Designing a minibinder against a DUF7700 domain-containing protein

The target is a DUF7700 domain-containing protein: MATTIAGESYLGETLVQSLSPSGDITMYLWPLRCLNNKRGGPTFGIDVRGVEVIRFDTHGPEGHWHDRGYDKLGAGGSHIDFPEGVDDVEKQLVWSLNQIREKTQQLLEEAEYPDEANSIDSEMLNAATVAIEAHLKKEGDLRPQAIAQGALEA

The starting minibinder is: MKKKKDDLTEEKLARRLLIARNQLDILLKRVERAIEEVGYSLEEVVAVMKAQGFSEERIEEVLKKFR

The predicted pose of the binder on its target:
Amino acid sequence: MATTIAGESYLGETLVQSLSPSGDITMYLWPLRCLNNKRGGPTFGIDVRGVEVIRFDTHGPEGHWHDRGYDKLGAGGSHIDFPEGVDDVEKQLVWSLNQIREKTQQLLEEAEYPDEANSIDSEMLNAATVAIEAHLKKEGDLRPQAIAQGALEA
Amino acid sequence: MKKKKDDLTEEKLARRLLIARNQLDILLKRVERAIEEVGYSLEEVVAVMKAQGFSEERIEEVLKKFR
């Protein structure tokens, strides 16, 4: 049920969706990722051949997002607050999926992946965002389950 | 390049495989990259999968592909 990797706990069925015909660019979803049992929420983003480039930590009041290759650049990657008023998980999911629909090519270019940005297939991108959204609705809010199992503090 | 394991630790490998555990074609591609591009042995990859609780079916599919 819960899986722990390096002090972070993960719940729910994961999903990976290709954004390009080659499969080099993927959108990924952890339905719930808990950070040292203190914070958690849905976590999704975009990777290039398995290297995380963009991540949305839609964790509510403590949530934020990262552009420009956080895993590639290590702890020095960006750390960006959600806009004012985008302060709960549902609002953050809506905002983040809209960023992906509208700005994935731009974000990849800014992260210095221009060839990969040009390979994004718009139909695949749309299908991936729909699949992620539907998957999260099916899973529901997993935070109460994580609290009951001790993976997240109340 | 013989070993890039410092760039892809076992912990990161576990995440990359686990997130794809229900999508065999993606899982197999990620195993392939771990072996061919990073330098993990098949035995090391299988050990990571066992440690993360992958089903015997998934482990056998990996063994069938890369053995």

All structures and binding changes described here are computed predictions, not measurements.

1. The first mutant is R21L. The binder's R21 sits in a loop and only grazes target G12, E13 and T14. Predicted affinity is far lower than for the starting design. The mutant cannot be placed reliably on the target, and the arginine's sparse contacts do not explain so large a loss.

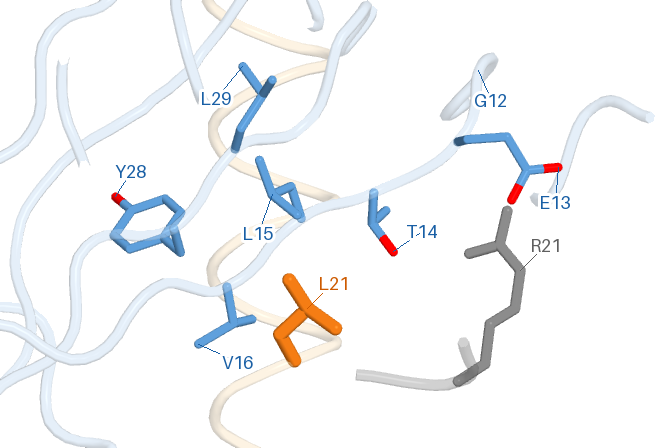
R21L near target G12, E13 and T14, overlaid on the earlier pose, with the old side chain gray, the new one orange and target residues blue. Each close-up shows one of several predicted models, with close polar atoms joined by dashes; the description keeps to bonds found in a majority of the models.

2. L18Y/I19F puts two aromatic rings into the binder's first helix. L18 rests on target I5, while I19 lies against target T14, V16, Y28 and W30 and hydrogen-bonds to T14 through its backbone. The pair is expected to hurt greatly. No dependable complex emerges. The rings may be too bulky here, though either substitution could be responsible.

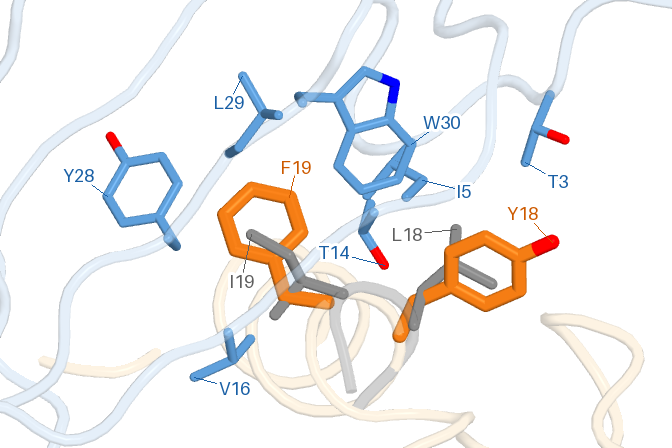
L18Y/I19F with target I5, T14, V16, Y28 and W30.

3. R15E reverses a charge in the first helix, where the arginine touches target I5, forms a salt bridge with E8 and hydrogen-bonds to Y10. The substitution is predicted to impair binding. Its binding mode is uncertain, but plausibly nothing in this design makes up for the arginine's polar contacts.

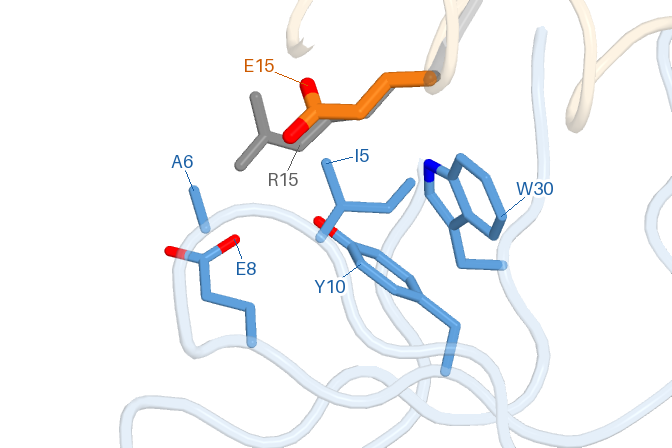
R15E overlaid on the earlier pose, near target I5, E8 and Y10.

4. R30K exchanges one positive residue for another in the second helix. R30 hydrogen-bonds to target T26 and pairs with target D47. Predicted affinity is lower, and the docking is unresolved. Lysine's single amino group probably cannot reproduce the reach and hydrogen-bond geometry of arginine's guanidinium.

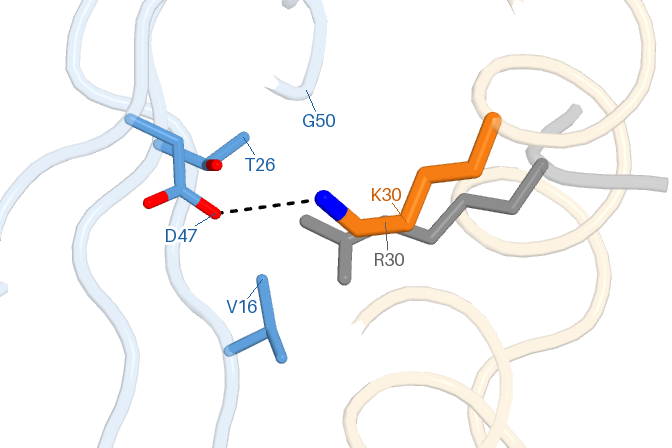
R30K with target T26 and D47.

5. R33E replaces a second-helix arginine that lies against target R49. This is expected to reduce affinity sharply. Glutamate might seem a natural partner for R49, yet no convincing complex forms, which suggests that charge pairing alone does not satisfy this site.

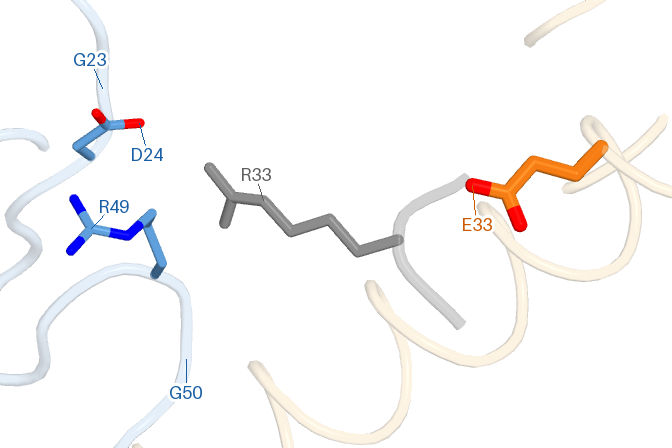
R33E superimposed on the earlier pose, beside target R49 and G50.

6. R21Y/Q23V alters the binder's loop. R21 makes only glancing contact, whereas Q23 leans on target V16 and hydrogen-bonds to its backbone. The mutant is predicted to impair binding severely and has no well-defined placement. Valine's side chain cannot make that hydrogen bond, but replacing R21 alone was also costly, so the blame cannot be assigned.

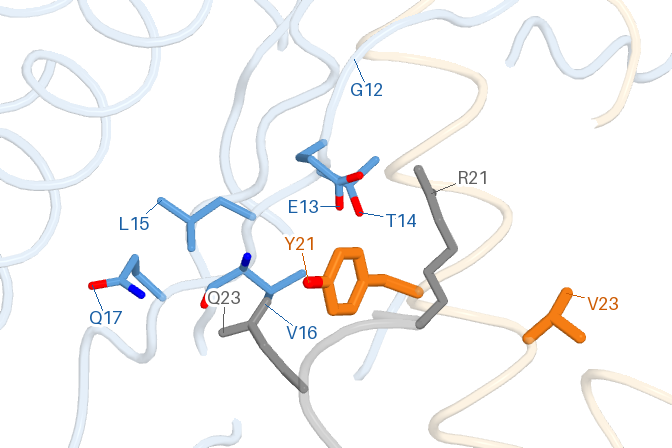
R21Y/Q23V overlaid on the earlier pose, along target G12 to Q17.

7. In A20Y/N22Y, tyrosines replace a first-helix alanine that brushes target V16 and a loop asparagine that hydrogen-bonds to target E13. Predicted affinity is about unchanged, and the starting design remains the running best. The binder shifts: its Y20 contacts target V16, D47 and G50 and hydrogen-bonds to T26 and D47, and new salt bridges appear elsewhere. However, Y22 loses the bond to target E13, and I19 lets go of target T14 and V16. Gains and losses appear to cancel.

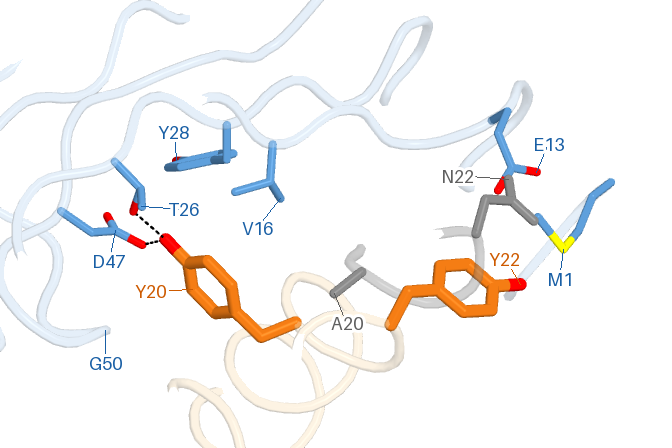
A20Y/N22Y with target E13, V16, T26, D47 and G50.

8. I19K puts a charge where isoleucine nestles among target T14, V16, Y28 and W30. It is expected to hurt badly. No reliable bound arrangement is found, likely because shielding a charged amine from water against this largely hydrophobic patch is costly.

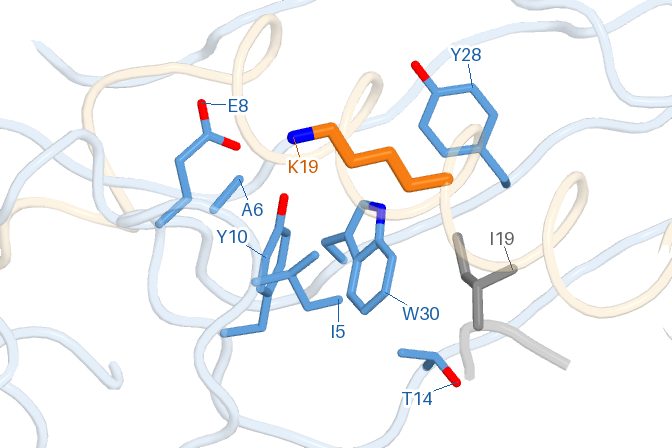
I19K superimposed on the earlier pose, near target T14, Y28 and W30.

9. K29R/R33F changes the second helix, where K29 has no lasting target contact and R33 lies against target R49. The pair is predicted to improve binding and becomes the running best. R29 just reaches target S22 and G23, while F33 covers target R49, G50 and V51. Binder R16 trades a hydrogen bond to G50 for a salt bridge with target E52. The broad, uncharged ring may suit this surface, although the two substitutions are not separated here.

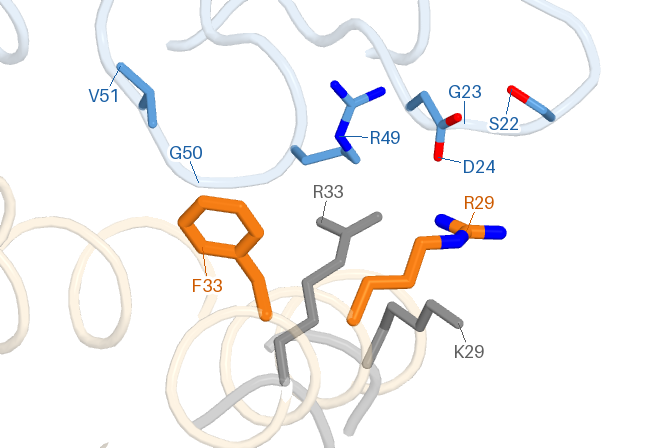
K29R/R33F with target S22, G23, R49, G50 and V51.

10. Q23I/F33D removes the glutamine that bonds to the backbone of target V16 and the ring that covers target R49, G50 and V51. Predicted affinity is much lower, with no trustworthy complex to inspect. Losing either the hydrogen bond or the ring's packing could account for it.

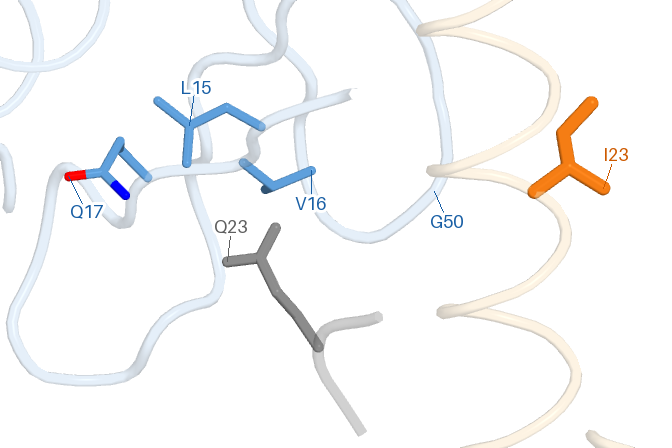
Q23I overlaid on the earlier pose, beside target L15, V16 and Q17.

11. I26W enlarges a second-helix residue whose only partner is target V16. It is expected to enhance affinity greatly and joins K29R/R33F in the running best. W26 keeps V16 and extends over target S18, G23 and T26, and R29 settles against G23. These small target residues probably leave room for a wide indole ring. That gain seems to outweigh the loss of I19's packing with target T14 and R30's hydrogen bond to target T26.

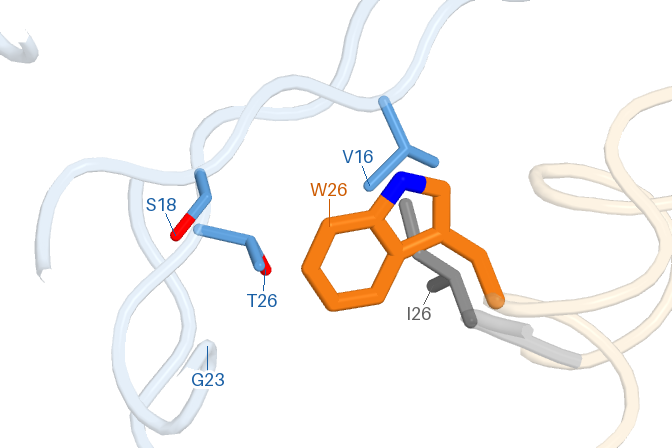
I26W with target V16, S18, G23 and T26.

12. R15E is now made in the I26W/K29R/R33F background, again removing the arginine that engages target I5, E8 and Y10. Predicted affinity is higher, and the substitution is carried forward. E15 still touches I5 and forms a salt bridge with target R55, despite lying near the negative target E52. Binder K12 mirrors this, pairing with E52 while lying near R55, and binder R16 gains contact with target Y28. The same substitution was unfavorable in the starting design, so this charge network may form only once the second helix is better anchored.

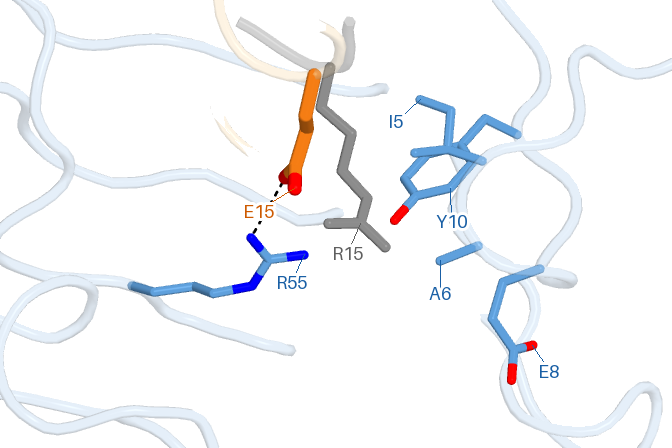
R15E with target I5, E8, Y10 and R55.

13. F33M/E37R changes two second-helix residues. F33 rests on target R49 and G50, and E37 lies along R49 in a salt bridge. The mutant is expected to reduce affinity. M33 touches only R49, R37 brings a positive charge close to it, and binder K12 loses its bridge to target E52. Repulsion and reduced packing may both contribute.

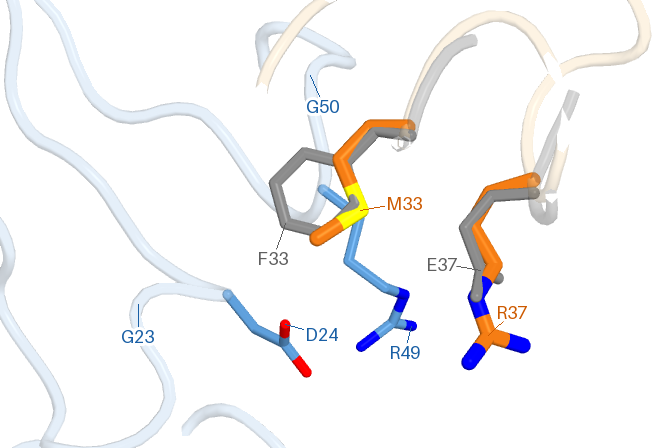
F33M/E37R beside target R49 and G50.

14. Q23N/R29K shortens two side chains. Q23 contacts target L15 and V16 and bonds to the V16 backbone, while R29 now bonds to the backbone of target S22 and pairs with D24. The pair is predicted to impair binding strongly. N23 makes no persistent contact, K29 merely skims target S22 to D24, and binder E37 loses target R49. Reach seems to matter even when chemistry is conserved, though neither substitution is isolated.

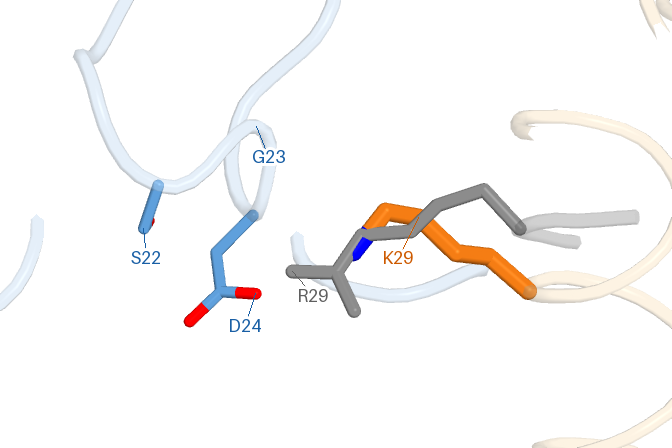
R29K with target S22, G23 and D24.

15. W26I restores isoleucine where tryptophan spans target V16, S18, G23 and T26. Predicted affinity is lower. I26 retains only V16, and binder R29 loses its salt bridge with target D24. This reversal supports the idea that the indole's wide coverage is valuable.

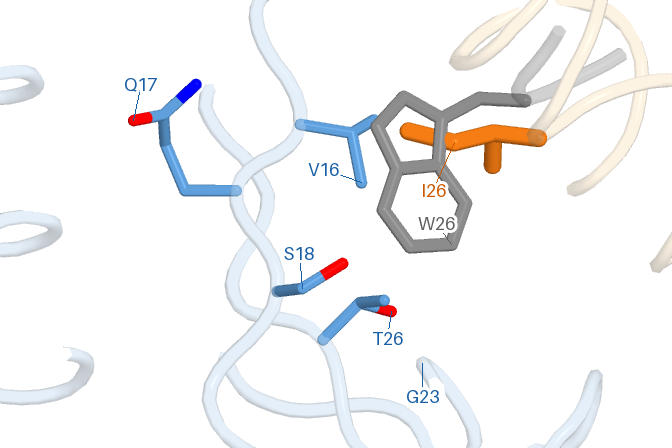
W26I with target V16, S18, G23 and T26.

16. F33L swaps the ring lying on target R49 and G50 for a branched aliphatic side chain. It is expected to hurt greatly. L33 contacts only R49, while binder E37 loses its packing on R49 and R29 loses its hydrogen bond to target S22. This single substitution suggests that the flat ring matters beyond simple hydrophobicity.

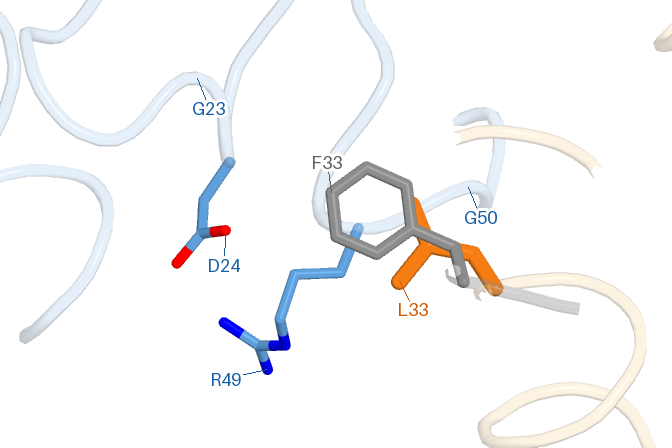
F33L near target R49 and G50.

The best design overall is mutant 12, which carries R15E/I26W/K29R/R33F and has far higher predicted affinity than the start: MKKKKDDLTEEKLAERLLIARNQLDWLLRRVEFAIEEVGYSLEEVVAVMKAQGFSEERIEEVLKKFR

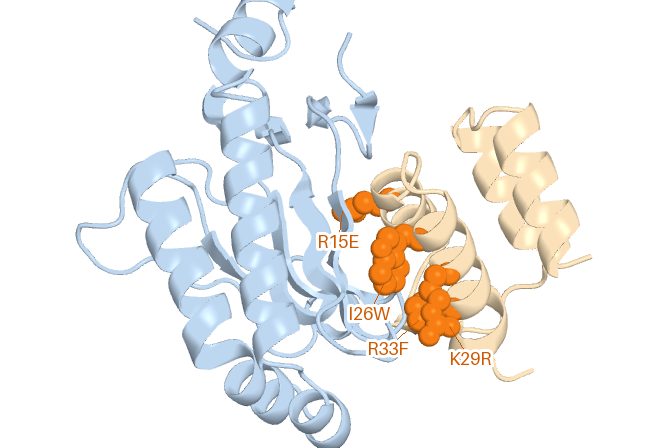
The final complex, with the target pale blue, the binder pale orange and the side chains of R15E/I26W/K29R/R33F as orange spheres.

For this target, the predictions favor two aromatic residues on the binder's second helix: tryptophan at 26, over target V16, S18, G23 and T26, and phenylalanine at 33, against target R49 and G50. Charged binder residues surround them, with R29 pairing with target D24, R30 with D47 and E37 with R49.

On the first helix, the predictions favor aliphatic L18 and I19 against target I5, Y28 and W30. Glutamate at 15 pairs with target R55, but is favored only with the second-helix substitutions in place. In the loop, the favored design keeps glutamine at 23, long enough to reach the backbone of target V16, and arginine at 21, which hydrogen-bonds to target T3 in the final complex.

The predictions argue against lysine at 19 or 30, leucine at 21, and an acidic or aliphatic residue at 33. On the weaker evidence of paired substitutions, they also discourage aromatic rings at 18 and 19 together, shorter side chains at 23 and 29, and a positive charge at 37.